Interviewer: A tyrosine stands out in a helix of our target, the ParE toxin from the parDE type II toxin-antitoxin system of Flavobacterium. What surrounds it?

Designer: Charged and hydrophobic helix residues, with a strand close by. Everything I describe, structures and binding effects alike, is computed rather than measured.

Interviewer: The target sequence is: MKYEIIYLPLVYEDIKETNDFYNSRVKGLGKEFVASVKHEFKTILQNTLLFEIKYKNTRIAYTKRFPFGIHFEIQENTNRIVVKGVYHTSRNSEIWYER

The starting binder, a nanobody numbered sequentially along its chain, is: QVQLVESGGGLVQAGGSLRLSCAVSGRPVDRYTMGWFRQAPGKEREFVAGIQGFLGDTYVADSAKGRFTISRDNAKNSVYLQMDSLKPEDTALYYCAATELILSPGSWRESDFKYWGQGTQVTVSS

Structure prediction before any mutation:
Amino acid sequence: MKYEIIYLPLVYEDIKETNDFYNSRVKGLGKEFVASVKHEFKTILQNTLLFEIKYKNTRIAYTKRFPFGIHFEIQENTNRIVVKGVYHTSRNSEIWYER
Amino acid sequence: QVQLVESGGGLVQAGGSLRLSCAVSGRPVDRYTMGWFRQAPGKEREFVAGIQGFLGDTYVADSAKGRFTISRDNAKNSVYLQMDSLKPEDTALYYCAATELILSPGSWRESDFKYWGQGTQVTVSS
């Protein structure tokens, strides 16, 4: 069974803001962040059910080179993976237990 | 509000080229995943090519791979479809479409696209 990944508009803003932040620090670093996120999307697609539910119906995949968690859930009725957010691992850890 | 206006269609002989344009009004074009779809008479509308919004990745359907190229000009707030080596089977009404979703490669469904242009006719004669 093959899932398709979609992302809500707020996730676009998460990625764009982080990209712009890294580019402001080191030219071209934002592109490397985006590439790391795209790589992890492939990992999620290939190994979807191996990511255990962490809170409510949400699973988390972590980027390797950058400290970000990709929060997603599986939407079975449409055969899709819905990315809910891309959060810095240290900024909002308490939110993970409240959801 | 967002409006999409296609242009550049027309009649061309097989082997020829056309460049379709899609002007986006309202919001910056890189806020959208943009796609080109086409519908031949009596057939369902099918995906042709697309470009992710901010992410910038492009994807071209197998039927058009190597012949069609999608590109974006953020300064003109436009998306383009360069169509080369045209064939009679490319004859169709070509639609520009947009969505606020970020779609992964290979999962570009017509139902994911919220905003649509009026279409521009491409006719390829033998």

Where does it sit, and what does S107L in its CDR3 loop do?

Designer: Computed binding goes down with S107L. The starting design, our baseline, has no reliable placement on the target, and neither does this variant. Leucine trades a hydroxyl for hydrophobic bulk, but there are no dependable contacts to explain the drop.

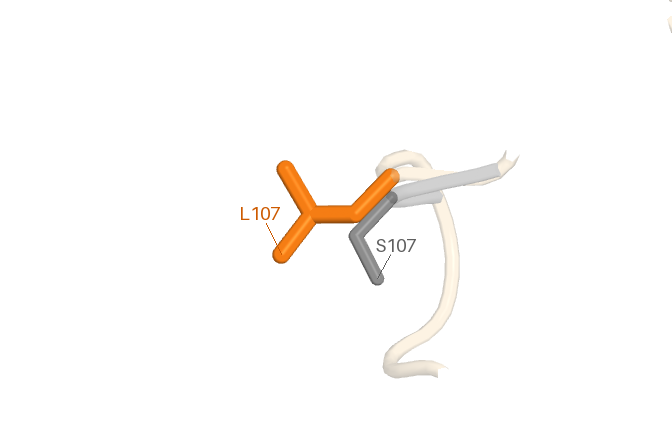
The binder's S107L is shown with the old binder laid onto the new pose, old side chain gray and new orange, with no target residue near enough to appear in blue. Throughout, dashed lines are the polar contacts of just the one model drawn; the description keeps to bonds found in a majority of the models.

Interviewer: What about D30N in CDR1 with L55K in CDR2?

Designer: That pair also lowers computed binding. It removes a negative charge and adds a positive one, and the binder's position stays uncertain.

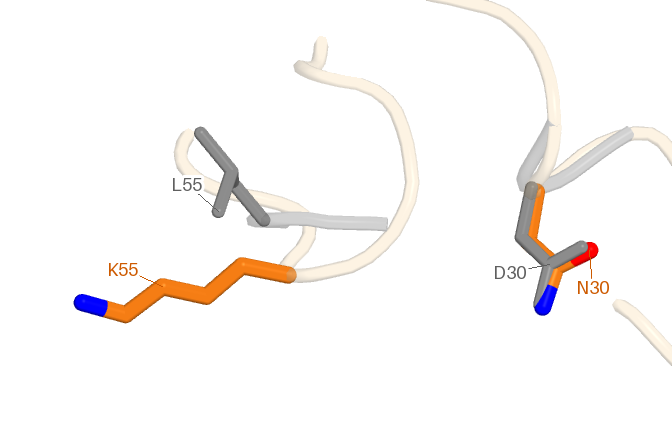
The binder's L55K and D30N are shown with the old binder laid onto the new pose and no target residue close enough to draw.

Interviewer: And L103I with G106P, both in CDR3?

Designer: Computed binding holds about level. Isoleucine shifts a branch and proline restricts the backbone, but no settled pose emerges, so the baseline stays.

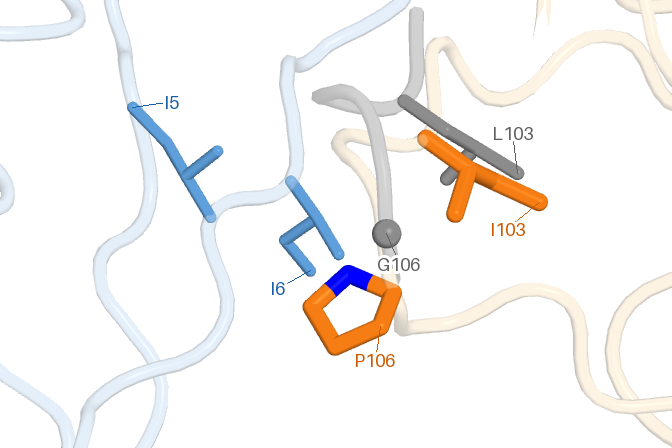
The binder's L103I and G106P appear beside target I5 and I6.

Interviewer: Suppose Q52I in CDR2 joins L101Y and D112E in CDR3.

Designer: Down goes computed binding. With the placement still unresolved, I cannot trace that to any one replacement.

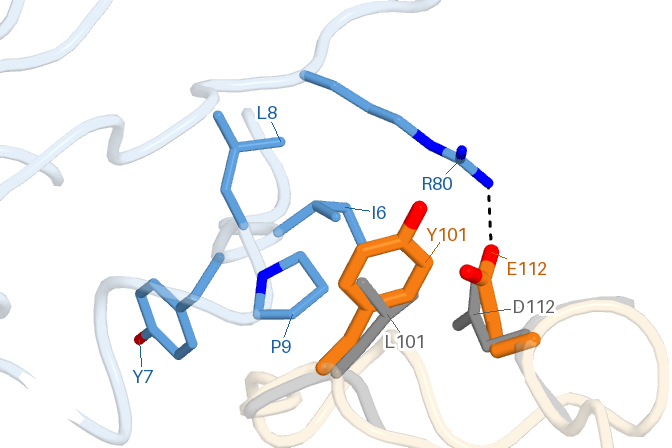
The binder's L101Y and D112E appear with target I6, Y7, L8, P9 and R80.

Interviewer: How does L101Y fare with I102W and S107L?

Designer: Computed binding is below the baseline's. CDR3 gains aromatic and hydrophobic surface without finding a definite place to put it.

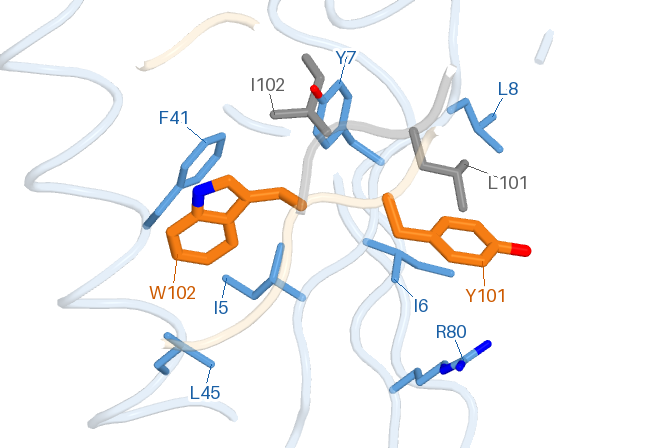
The binder's I102W and L101Y are shown with target residues including I6, Y7, L8 and F41.

Interviewer: And just I102W with S107L?

Designer: Again computed binding falls. Leaving leucine at 101 does not resolve the pose either.

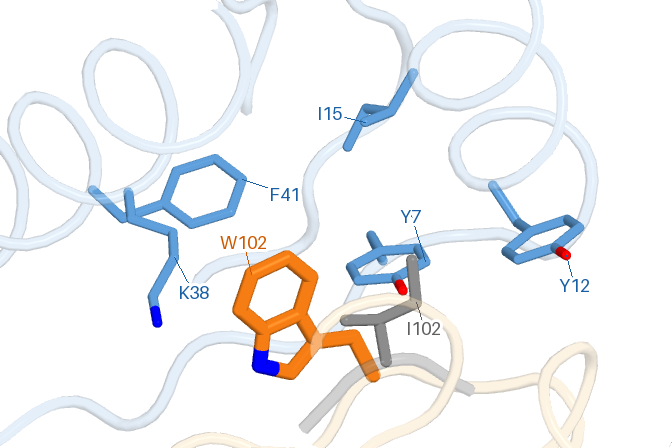
The binder's I102W is shown with target Y7, Y12, I15, K38 and F41.

Interviewer: What do D30K and R31K do in CDR1?

Designer: They reduce computed binding. The loop becomes more positive, though no trustworthy pose tells us whether charge is responsible. The starting design remains the baseline.

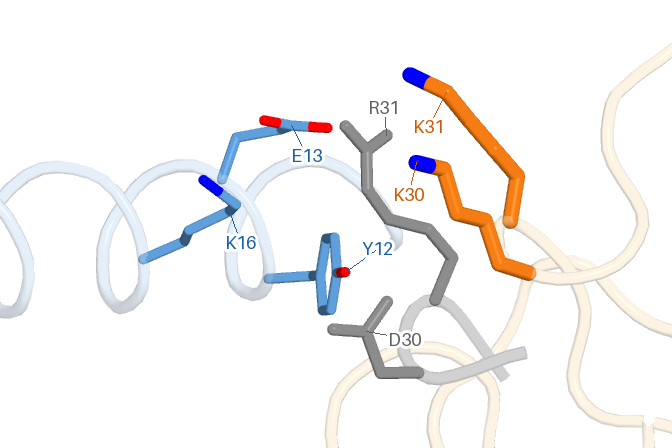
The binder's R31K and D30K appear with target Y12, E13 and K16.

Interviewer: Take Q52I, L101Y and I102W together.

Designer: Computed binding goes up, and this variant becomes the baseline. There is now a credible pose: the binder's Y101 rests against target I6, and its W102 against target I6 and Y7. Broad rings plausibly suit this hydrophobic stretch of strand. The binder's I52 makes no consistent contact, yet I cannot dismiss it. Each of these replacements has appeared in a variant that fared worse, so the credit belongs to the combination.

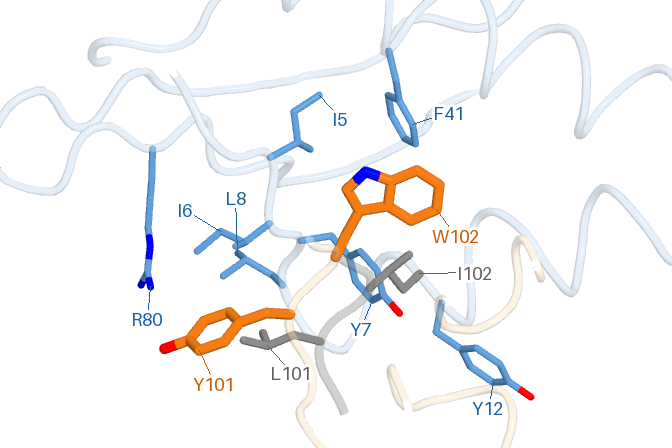
The binder's I102W and L101Y are shown with target residues including I6, Y7, L8 and Y12.

Interviewer: From there, what happens with W108Y and D112E in CDR3?

Designer: The pair raises computed binding, and both are carried forward. The binder's D112 forms a salt bridge with target R80 but lies near the like-charged target E4. E112 keeps the bridge without that close approach, perhaps because its longer side chain places the charge better. The binder's Y101 also gains contact with target L8, and its L103 with target I6. Position 108 has no lasting contact either way, and its share of the gain is unknown.

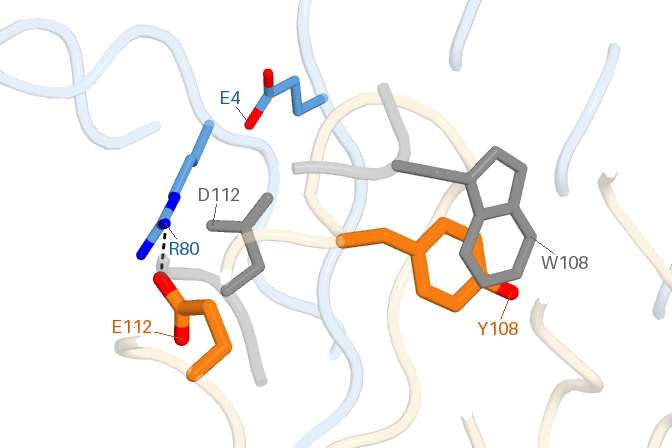
The binder's D112E and W108Y appear with target E4 and R80.

Interviewer: What does S107L alone do on this baseline?

Designer: Here computed binding rises, giving a new baseline. The binder's serine hydrogen-bonds to target E4, whereas leucine lies against target E4 and I6. E4 picks up hydrogen bonds from the binder's S104 and the backbone of G106. In exchange, the binder's R109 loses its salt bridge with E4, and its L55 loses contact with target F41. This same replacement lowered computed binding in the starting design, so I infer that leucine helps only once the loop is seated on the strand.

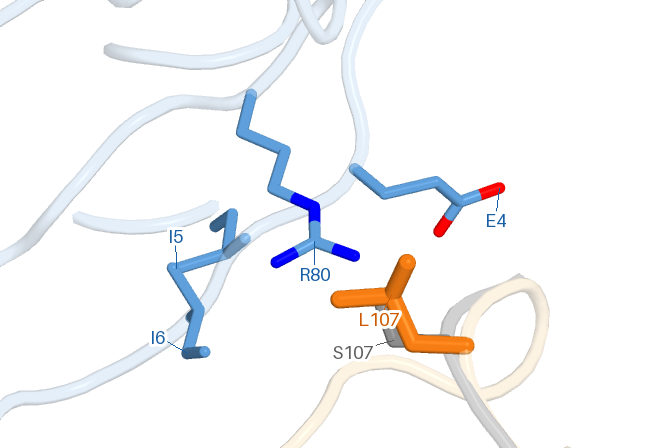
The binder's S107L is shown with target E4, I5, I6 and R80.

Interviewer: How about P105V, in the same loop?

Designer: It takes computed binding down. The binder's proline only grazes target E4, and valine has no regular contact. So small a loss hardly explains the result. Proline may instead hold the turn that presents S104 and G106, and the baseline keeps it.

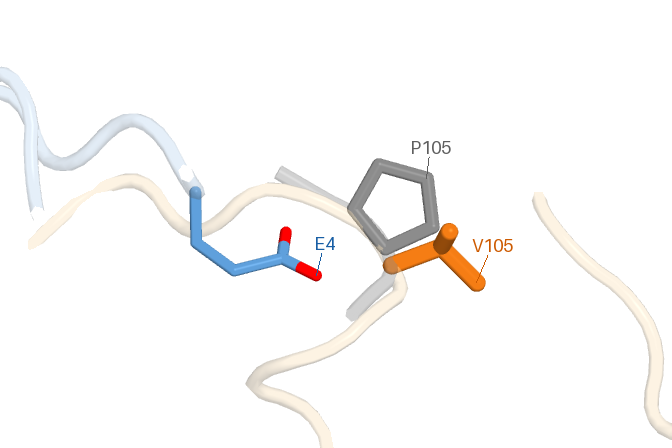
The binder's P105V appears beside target E4.

Interviewer: What comes of P28L and R31W in CDR1, plus S104V in CDR3?

Designer: Computed binding drops sharply, and the pose becomes unreliable. In the baseline, the binder's P28 just brushes target Y12, while its R31 lies against Y12 and forms a salt bridge with target E13. Its S104 hydrogen-bonds to target E4 and the backbone of I5. Tryptophan cannot supply the charge, nor valine the hydroxyl. Either loss could matter, but this variant does not separate them from each other or from P28L.

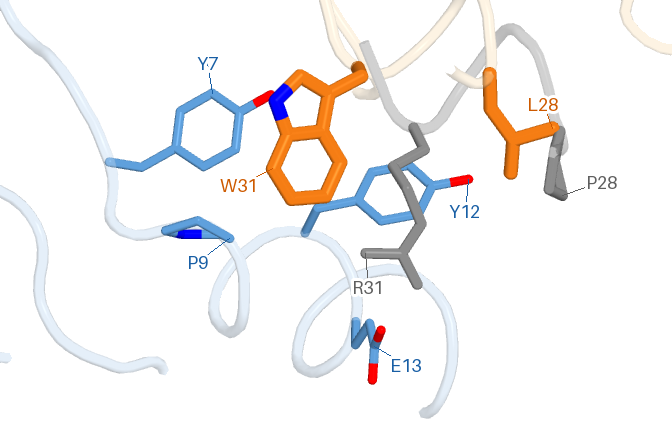
The binder's R31W and P28L are shown with target Y7, P9, Y12 and E13.

Interviewer: And F54Y in CDR2, with Y101D and S111E in CDR3?

Designer: There is a steep fall in computed binding, with no dependable pose left. The baseline's F54 nestles against Y12, I15, K16 and N19 on the target helix, and its Y101 covers target I6, L8 and P9. Putting aspartate on that hydrophobic patch looks costly. Still, the added hydroxyl at 54 could contribute, as could the charge at 111, although the binder's S111 has no stable contact.

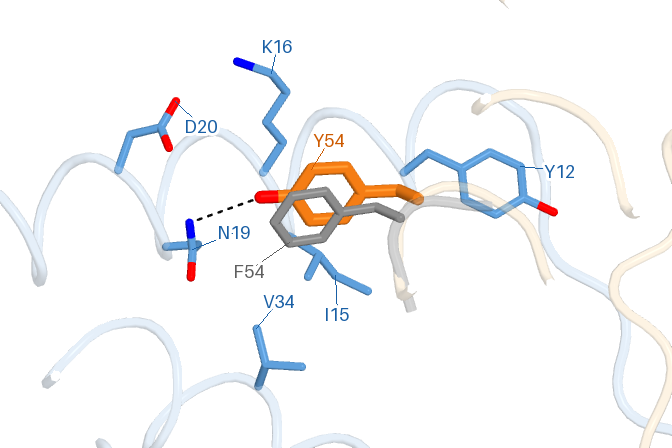
The binder's F54Y is shown with target residues including Y12, I15, K16 and N19.

Interviewer: What is the effect of T33S in CDR1 and E110P in CDR3?

Designer: Computed binding climbs, and both enter the baseline. Neither position touches the target consistently, before or after, so contacts do not account for it. Proline might steady CDR3, but that is conjecture, and T33S could matter as much.

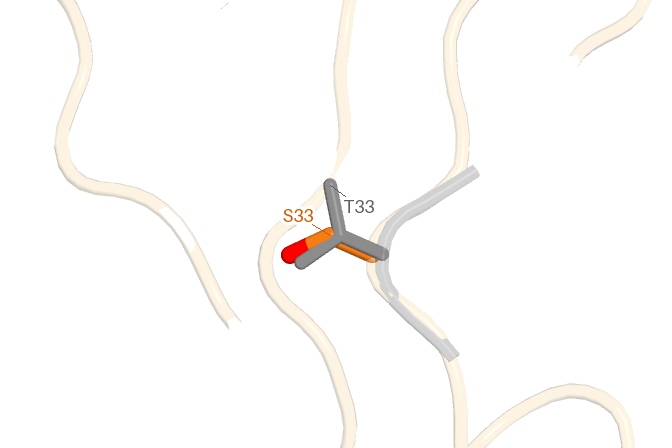
The binder's T33S is shown with no target residue near enough to draw.

Interviewer: How do E100S and L103F behave in CDR3?

Designer: They send computed binding far down. The binder's E100 leans on target P9, which the shorter serine scarcely reaches. F103 still meets target I6, as leucine does, but the binder's W102 loses contact with target V11. Lost reach at 100 or extra bulk at 103 may shift the loop, and I cannot say which.

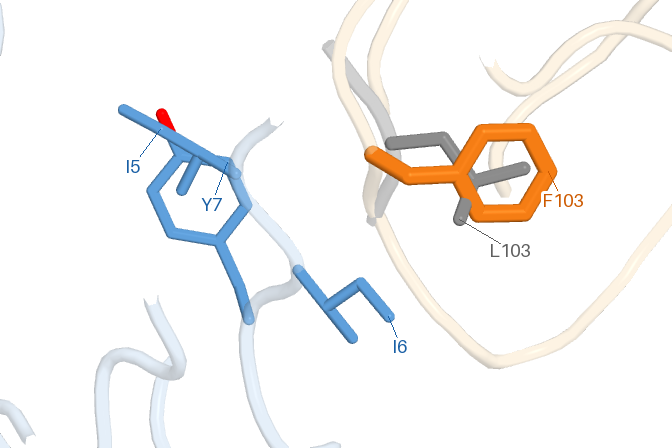
The binder's L103F appears with target I5, I6 and Y7.

Interviewer: What about Y101V with K114D, also in CDR3?

Designer: Computed binding is essentially unchanged, and the baseline stands. Valine keeps contact with target I6 and P9 but not L8, and the binder's L103 comes away from I6. Position 114 has no persistent contact with either charge. Unless K114D masks a loss, this suggests a smaller hydrophobic side chain can serve at 101 in this background.

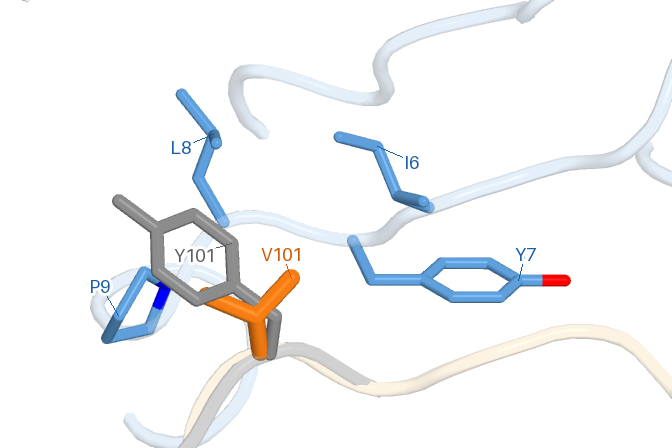
The binder's Y101V is shown with target I6, Y7, L8 and P9.

Interviewer: And D57N in CDR2 with S104T in CDR3?

Designer: A large decline in computed binding follows. The binder's D57 forms a salt bridge with target K38, while neutral asparagine makes only glancing contact. T104 preserves serine's hydrogen bonds to target E4 and I5, and its packing on I5. That points toward the lost charge pair, though threonine's extra methyl is not tested separately.

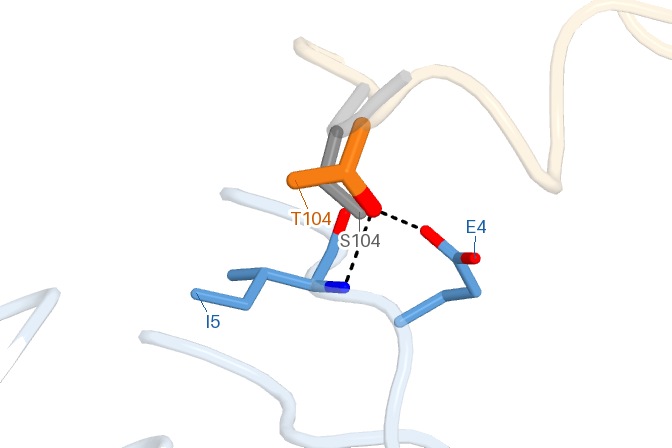
The binder's S104T appears with target E4 and I5.

Interviewer: Which design comes out best overall?

Designer: The baseline carrying T33S, Q52I, L101Y, I102W, S107L, W108Y, E110P and D112E. Its computed binding is far above the start's, and its interface is confidently predicted. Its sequence is: QVQLVESGGGLVQAGGSLRLSCAVSGRPVDRYSMGWFRQAPGKEREFVAGIIGFLGDTYVADSAKGRFTISRDNAKNSVYLQMDSLKPEDTALYYCAATEYWLSPGLYRPSEFKYWGQGTQVTVSS

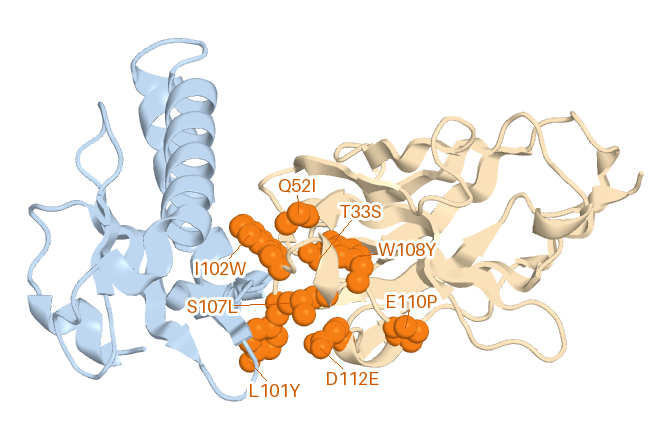
The whole final complex is shown with the target pale blue, the binder pale orange and the side chains that differ from the start as orange spheres.

Interviewer: So what does this target want from a binder?

Designer: The predictions favor a CDR3 laid along the target's strand, with the backbones of binder W102 and S104 hydrogen-bonded to target Y7 and I5. They favor hydrophobic side chains around that pairing: tyrosine or possibly valine at 101, tryptophan at 102 against target Y7, V11 and Y12, and leucine at 103 and 107. The binder's E100 supplies reach to target P9, a hydroxyl at 104 and the backbone at 106 engage target E4, and proline is preferred at 105.

On the helices, target Y12 is met by the binder's D30, R31 and F54, while its L55 sits against target Y7, K38 and F41. Complementary charges border this core: binder R31 with target E13, D57 with K38, and E112 with R80. The binder's R109 remains near the like-charged R80, a possible weak spot.

The predictions argue against losing those salt bridges, putting charge at 101, removing the hydroxyl at 104, or shortening 100 while enlarging 103. Those warnings come from combined replacements, so each is an inference, and whether any of these designs really binds remains unknown.